The target is a type II toxin-antitoxin system RelE/ParE family toxin from bacteria.

Target sequence: MQFIETELFTEDVKKLLDDDEYHKLQVFMAQHPDCGDVIQETGGLRKMRWGARGKGKRSGVRIIYFHRSQRYEIRLLLIYQKGIKDDLTLQEKAVLRMLNERW

Starting binder sequence: MTQIERDNKAILKVIDSLFADNEQYSELDKARERNRDLIEQGRAAEVYLVLVEEMIAREEKKGDEKAKNLIFTLRIVRALLREIIRQKEAQ

Co-folded model of the target and the binder:
Amino acid sequence: MQFIETELFTEDVKKLLDDDEYHKLQVFMAQHPDCGDVIQETGGLRKMRWGARGKGKRSGVRIIYFHRSQRYEIRLLLIYQKGIKDDLTLQEKAVLRMLNERW
Amino acid sequence: MTQIERDNKAILKVIDSLFADNEQYSELDKARERNRDLIEQGRAAEVYLVLVEEMIAREEKKGDEKAKNLIFTLRIVRALLREIIRQKEAQ
């Protein structure tokens, strides 16, 4: 399984997960690439929750990704802390879809 | 309509929607007017990237929830604009 990050994802994952936790996330996603819920109107993007550090002051994170099963690829578009954003707006979904389709 | 024209129209619609209930709407109109020649030449993505970068920098100084929500969306728009420019330059 190959993981491909947007610049946006690369910048934010460094702020949210240490290297060990990010490795665990990748291992989990490689084993369960379709575990995230499909986001309507995005061309097949998925949202998953990752809460391995739910103790203390860290809440979980949400990951927006695309699983390209025929290429054994997971495209990591966006990661953000739970509570920052409840639901993506229609505009955000449209922009993410455009980004994924052009990438 | 060319692919460049379709892309510019889509970008403009997204940016317009972001600003529909925002005090920054008048800045968008002024930016369009100041840069009409570049936009007509198919450089709308470059024009809006500059504007989006300036807006992110300004909103980062505010720190309230409205600013954080706007920055969240603007960073995604910035990523799209950068990709459009990268693909045009790769031609």
């Amino acid at each position: 399984m190959q993981f491909i990050e947007t610049e946006l994802f690369t910048e934010d994952v460094k702020k949210l997960l240490d290297d060990d936790e990010y490795h665990k996330l990748q291992v989990f996603m490689a084993q369960h690439p379709d575990c995230g819920d499909v986001i309507q109107e995005t061309g097949g993007l998925r949202k998953m929750r990752w809460g391995a550090r739910g103790k203390g002051k860290r809440s979980g994170v949400r990951i927006i990704y695309f699983h390209r099963s025929q290429r054994y690829e997971i495209r990591l578009l966006l990661i953000y802390q739970k509570g920052i954003k409840d639901d993506l707006t229609l505009q955000e979904k449209a922009v993410l879809r455009m980004l994924n389709e052009r990438w | 309509m060319t692919q460049i024209e379709r892309d510019n129209k889509a970008i403009l619609k997204v940016i317009d929607s972001l600003f529909a209930d925002n005090e920054q709407y008048s800045e968008l109109d002024k930016a369009r007017e100041r840069n009409r020649d570049l936009i007509e030449q198919g450089r709308a993505a470059e024009v809006y990237l500059v504007l989006v970068e300036e807006m992110i920098a300004r909103e980062e100084k505010k720190g309230d929830e409205k600013a954080k929500n706007l920055i969240f969306t603007l960073r995604i728009v910035r990523a799209l604009l950068r990709e459009i420019i990268r693909q045009k330059e790769a031609q």

All structures here are models, and every effect on binding is a computed estimate that has not been tested in the lab.

## A20Q

What happens when A20Q puts a longer, polar side chain into a binder loop?

Prediction: The mutant is a better predicted binder than the starting design. Neither Ala20 nor Gln20 keeps in contact with the target, so the contacts do not explain the gain. An effect on the loop's own shape is one possibility. A20Q is carried forward, and this mutant becomes the current lead.

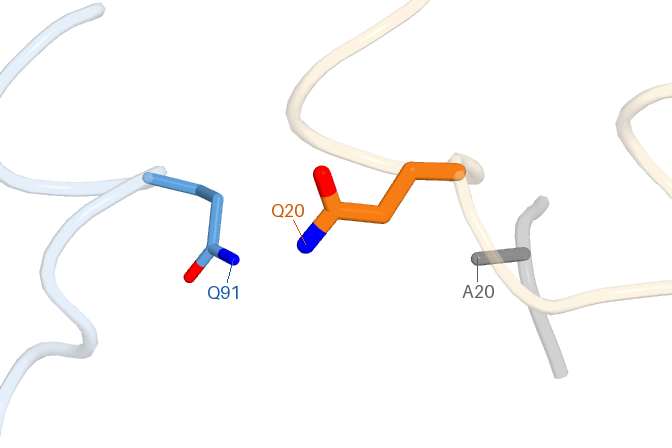
A20Q is shown with target Gln91, with the old side chain in gray, the new one in orange and the target residue in blue. Dashes in these pictures mark polar contacts in a single prediction; a bond that most other predictions lack is treated as absent in the text.

## Q20M

How does Q20M, which trades that loop's amide for a nonpolar side chain of similar length, compare?

Prediction: It is about as good a predicted binder as the current lead. Met20, like Gln20, makes no lasting contact with the target, which suggests that the amide's ability to form hydrogen bonds is not essential here. The binder keeps Gln20.

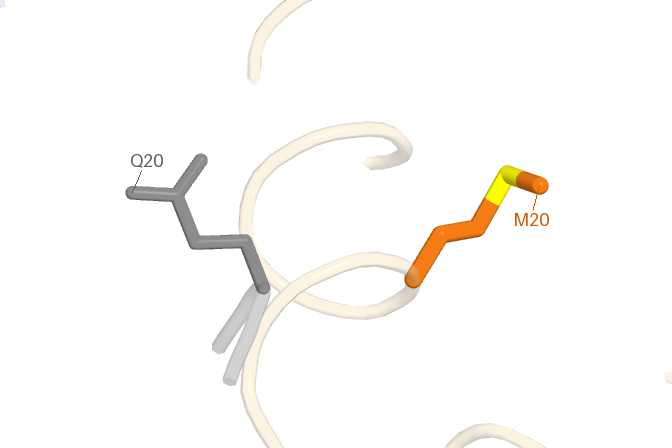
Q20M is shown with the old binder laid onto the new pose and no target residue near enough to draw.

## Q20Y

What about an aromatic ring in the same loop, with Q20Y?

Prediction: Predicted binding is again essentially unchanged. Tyr20 finds no regular partner on the target either. Glutamine, methionine and tyrosine perform alike despite their different chemistry, so the earlier gain may have more to do with replacing alanine than with any particular replacement. Gln20 stays.

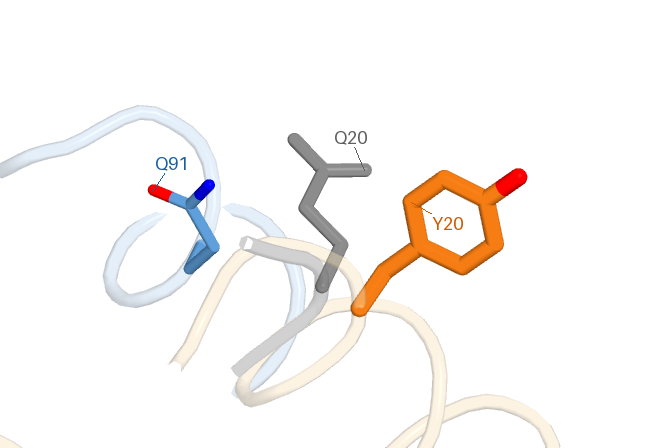
The Q20Y substitution appears alongside target Gln91.

## A79L+I84W

What does A79L+I84W do by enlarging two nonpolar side chains on the binder's fourth helix?

Prediction: The double mutant is neither a better nor a poorer predicted binder. Ala79 only grazes target Leu8 and Leu99, whereas Leu79 rests against both and reaches target Thr6. Trp84 likewise lies against target Arg102, which Ile84 merely brushes in the current lead.

Elsewhere, binder Phe72 loses its contact with target Leu78, and binder Val77 loses target Val95. Gains and losses may cancel, though the effects of the two substitutions cannot be separated. Neither is kept.

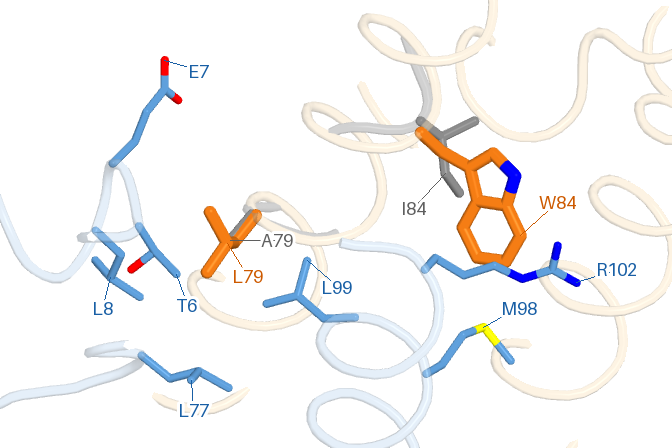
A79L+I84W is shown among target residues including Thr6, Leu8, Leu99 and Arg102.

## R75H

How does the fourth helix respond to R75H, which replaces a long, positive side chain with a mostly neutral ring?

Prediction: The result is a comparable predicted binder. Arg75 lies against target Leu8 and forms salt bridges with target Glu11 and Asp12, but it also sits near the positive charge of target Lys15. His75 retains only the Leu8 contact. Relief from that repulsion may offset the lost salt bridges. The current lead keeps Arg75.

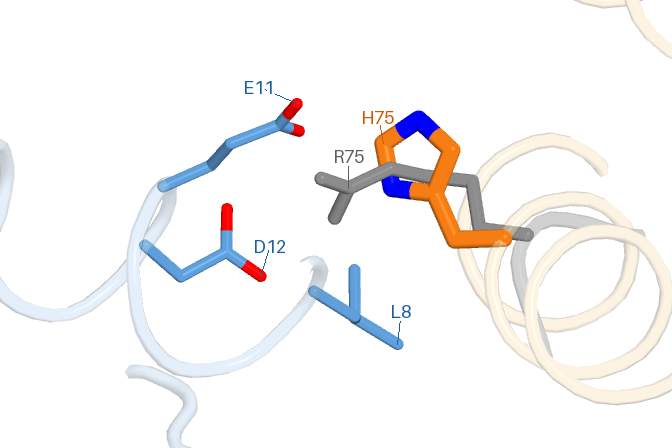
R75H is drawn with target Leu8, Glu11 and Asp12.

## R86I

Does it matter if R86I removes a positive charge near the end of the fourth helix?

Prediction: This mutant is on a par with the current lead as a predicted binder. Arg86 pairs with target Glu7 in the starting model, but it has no persistent partner in the current lead, and neither does Ile86. Binder Ala10 gains a contact with target Met98, and binder Glu83 with target Arg102, to no evident benefit. Arg86 is retained.

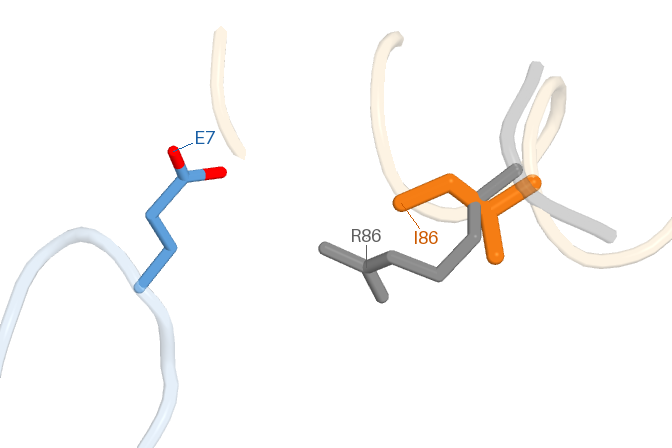
This view shows R86I and target Glu7.

## I15M

What follows when I15M swaps a branched side chain for a flexible one in the binder's first helix?

Prediction: I15M makes a better predicted binder. Neither Ile15 nor Met15 engages the target consistently, so the effect is probably indirect. Methionine generally suits helices better than isoleucine does, and it may alter how this one settles. Binder Ala10 now meets target Met98, but the same contact appears with R86I without an improvement, making it a weak explanation. The current lead now carries I15M+A20Q.

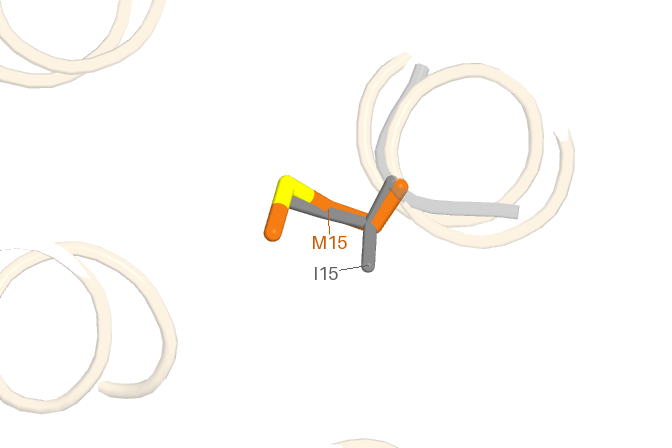
I15M is shown with no target residue close enough to be included.

## L18H

Farther along the first helix, what is the effect of L18H, which exchanges a hydrocarbon side chain for a polar ring?

Prediction: The mutant is a poorer predicted binder than the current lead. Both Leu18 and His18 sit against target Gln91, and binder Val14 even gains a contact with target Val95, so lost contacts do not account for the drop. Leucine may fit the nonpolar stem of Gln91, or the binder's neighboring side chains, more comfortably. Leu18 stays.

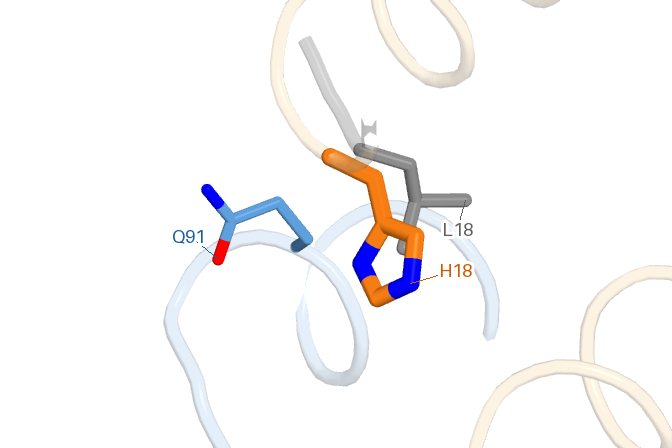
L18H is pictured beside target Gln91.

## Q3K

How does Q3K fare, adding a positive charge at the start of the first helix?

Prediction: It leaves predicted binding about where it was. Gln3 makes only glancing contact with target Arg102, and Lys3 holds no contact at all. Binder Gln87 also loses a hydrogen bond to Arg102. A lysine could be repelled by that arginine, but any such cost is too small to show in the outcome. The substitution is not carried forward.

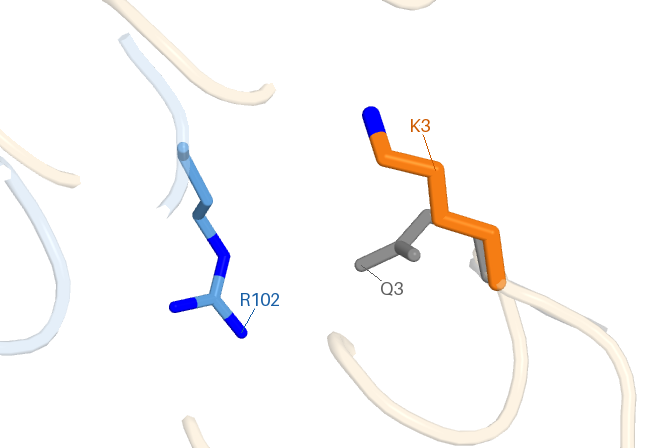
Q3K is shown together with target Arg102.

## L80F

What changes when L80F places an aromatic ring in the middle of the fourth helix?

Prediction: The mutant and the current lead are similar predicted binders. Leu80 covers a hydrophobic patch on a target helix, formed by Val95, Met98 and Leu99. Phe80 covers the same patch and extends to target Arg102. Meanwhile, binder Val14 picks up target Val95 as binder Ala10 lets go of target Met98. The patch seems to accept either nonpolar side chain, and Leu80 remains in the current lead.

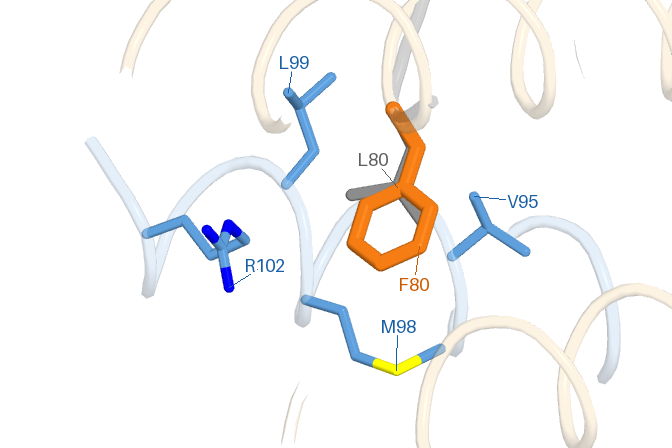
L80F is drawn with target Val95, Met98, Leu99 and Arg102.

## V77W

What does V77W, a jump from a small side chain to the largest, do on the fourth helix?

Prediction: A poorer predicted binder results. Trp77 touches target Val95 just as Val77 does, gaining no new partner for its extra bulk, and binder Ala10 loses contact with target Met98. The rigid double ring may be hard to accommodate here without disturbing nearby packing. Val77 is kept.

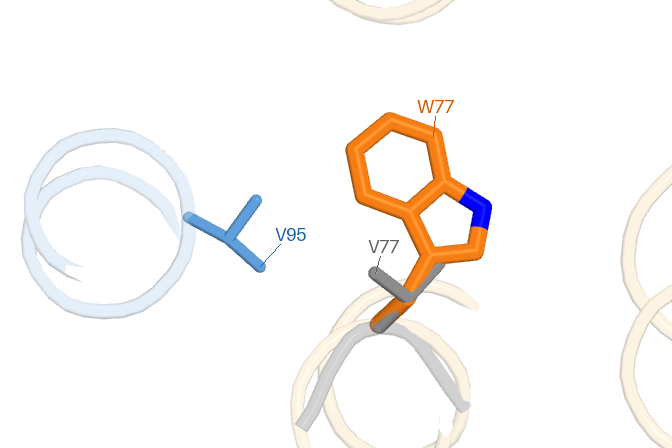
The close-up shows V77W next to target Val95.

## S17T

Does the methyl group that S17T adds to the first helix make a difference?

Prediction: The mutant is a roughly equivalent predicted binder. Ser17 and Thr17 both just skim target Gln91, suggesting a peripheral position where the methyl has little to do. The contact between binder Ala10 and target Met98 disappears here too, so its loss alone is unlikely to explain the V77W result. Ser17 stays.

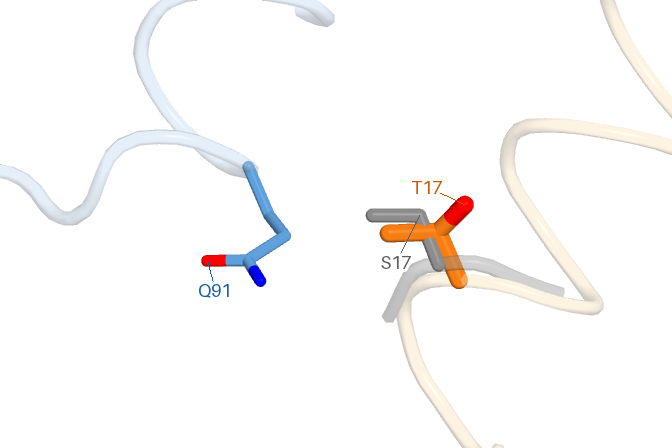
S17T appears with target Gln91.

## R82K

What comes of R82K, an exchange of one positive side chain for another on the fourth helix?

Prediction: There is no appreciable change in predicted binding. Arg82 is only marginally in contact with target Glu7 in the current lead, while Lys82 forms a salt bridge with it. Charge pairs that compete with water often contribute little, which may be the case here. The current lead keeps Arg82.

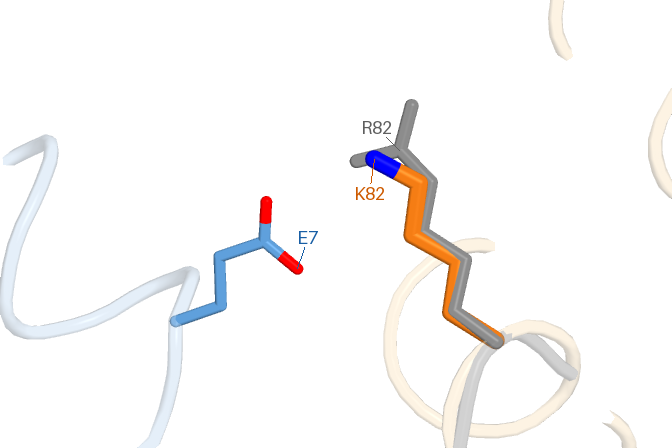
R82K is shown near target Glu7.

## V77M

How does V77M compare, putting a long but flexible side chain at binder position 77?

Prediction: It gives about as good a predicted binder as the current lead. Met77 preserves the contact that Val77 makes with target Val95. Since methionine is tolerated and tryptophan is not, this spot on the fourth helix may have room for a slender chain but not a broad ring. Val77 remains.

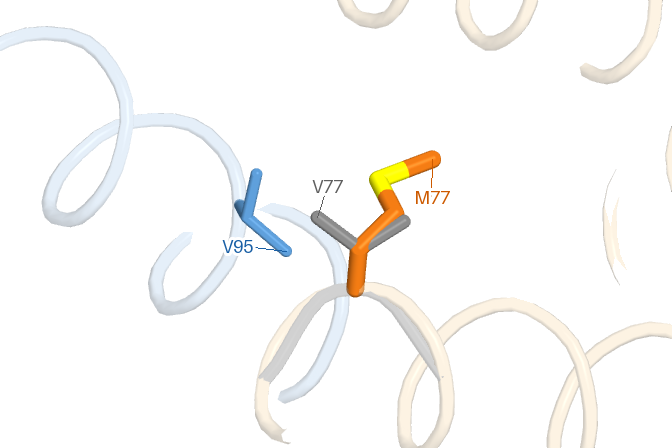
V77M is pictured with target Val95.

## A79S

What happens when A79S adds a hydroxyl to a small side chain on the fourth helix?

Prediction: As a predicted binder, the mutant is level with the current lead. Ala79 and Ser79 both nestle against target Leu8. Serine is more polar but close to alanine in size, which may be enough to preserve the fit. Ala79 is retained.

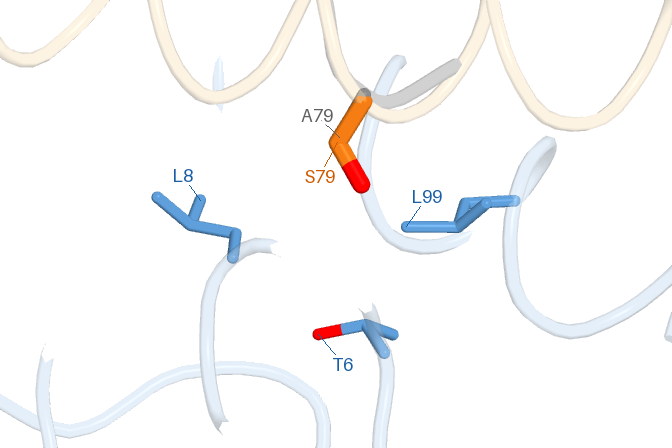
A79S is drawn among target Thr6, Leu8 and Leu99.

## R86L

What does R86L do by placing helix-friendly leucine near the end of the fourth helix?

Prediction: It makes neither a better nor a poorer predicted binder. Arg86 has no sustained interaction with the target in the current lead, and Leu86 creates none. Together with R86I, this suggests that the charge at this position matters little. The current lead is unchanged.

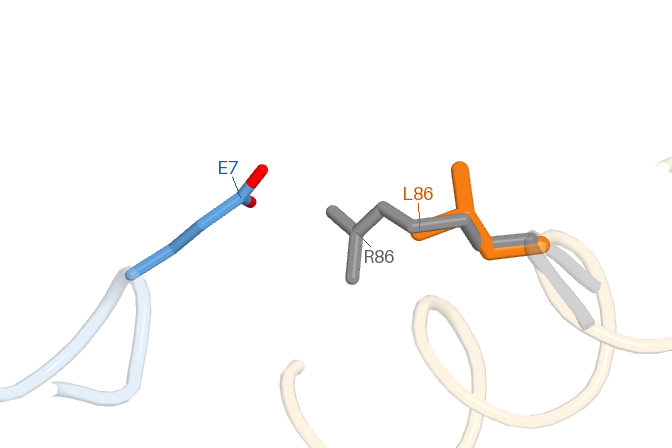
R86L is shown with target Glu7.

## D29A+L80W

How does D29A+L80W fare, removing a negative charge from the second helix and enlarging a side chain on the fourth?

Prediction: This pair yields a better predicted binder. Neither Asp29 nor Ala29 maintains contact with the target. Trp80 lies on the same target residues as Leu80, namely Val95, Met98 and Leu99. On the first helix, binder Val14 gains target Val95, while binder Ala10 and Val14 both lose target Met98.

Tryptophan's broad ring may cover the hydrophobic patch more fully than leucine or phenylalanine can, and alanine may stabilize the second helix. Neither substitution is tested alone, so the credit belongs to the pair. Both join the current lead.

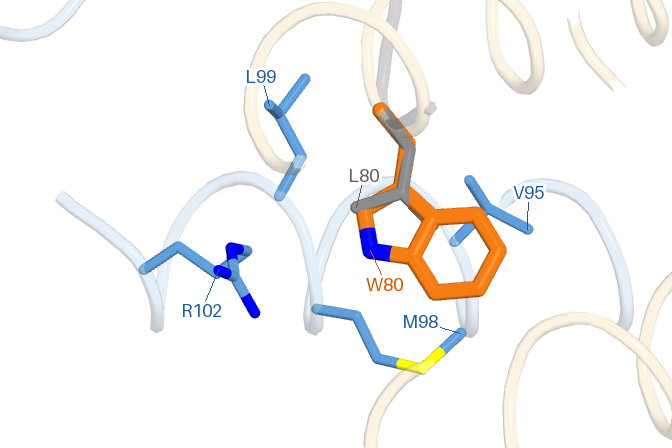
L80W is shown with target Val95, Met98, Leu99 and Arg102.

## R82K in a new background

With Ala29 and Trp80 now in the binder, what does R82K do on the fourth helix?

Prediction: The mutant is once more a comparable predicted binder. This time Arg82 already forms a salt bridge with target Glu7, and Lys82 simply preserves it. Either positive side chain appears to serve, and Arg82 stays.

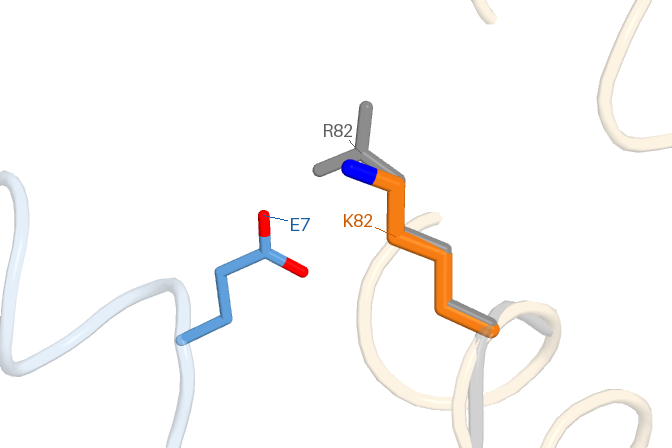
R82K in this background is drawn with target Glu7.

## What the predictions favor

The best design overall is I15M+A20Q+D29A+L80W. It is a far better predicted binder than the starting design, and its interface is modeled with confidence.

Final binder sequence: MTQIERDNKAILKVMDSLFQDNEQYSELAKARERNRDLIEQGRAAEVYLVLVEEMIAREEKKGDEKAKNLIFTLRIVRAWLREIIRQKEAQ

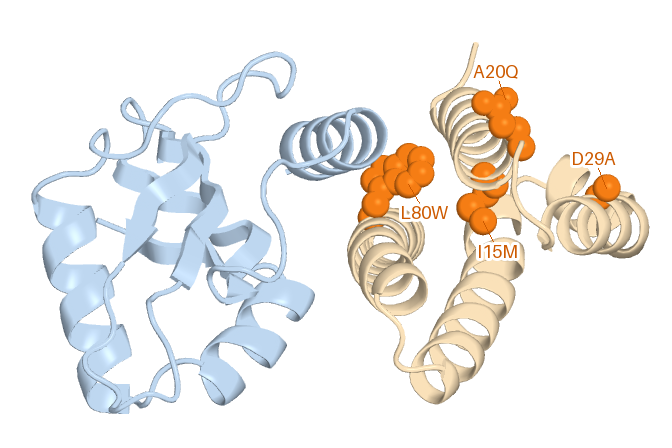
The whole final complex is shown with the target in pale blue, the binder in pale orange and the side chains that differ from the start as orange spheres.

The predictions favor a binder whose fourth helix presents a nonpolar face to the target. Binder Phe72 lies against target Leu78, Tyr80, Lys85, Leu88 and Glu92, and binder Ile76 meets target Leu78, Glu92, Val95 and Leu96, though neither position is varied here. Binder position 80 suits a large hydrophobic side chain over target Val95, Met98 and Leu99, with tryptophan, accompanied by Ala29, doing best. From the first helix, Val14 and Leu18 add contacts with target Val95 and Gln91, respectively.

Polar residues surround this center. Binder Thr73 hydrogen bonds to target Glu92, while target Arg102 takes a salt bridge from binder Asp7, hydrogen bonds from binder Gln87 and packing from binder Glu83 and Ile84. Binder Arg75 and Arg82 pair with the target's acidic Glu7, Glu11 and Asp12 patch, although histidine at 75 or lysine at 82 does about as well.

Away from the direct contacts, the models prefer methionine to isoleucine at binder position 15, and glutamine to alanine at 20, where methionine and tyrosine also serve. They argue against histidine in place of binder Leu18 and against tryptophan at 77, where valine or methionine fits. Adding bulk or a salt bridge merely to make more contacts does not reliably give a better predicted binder.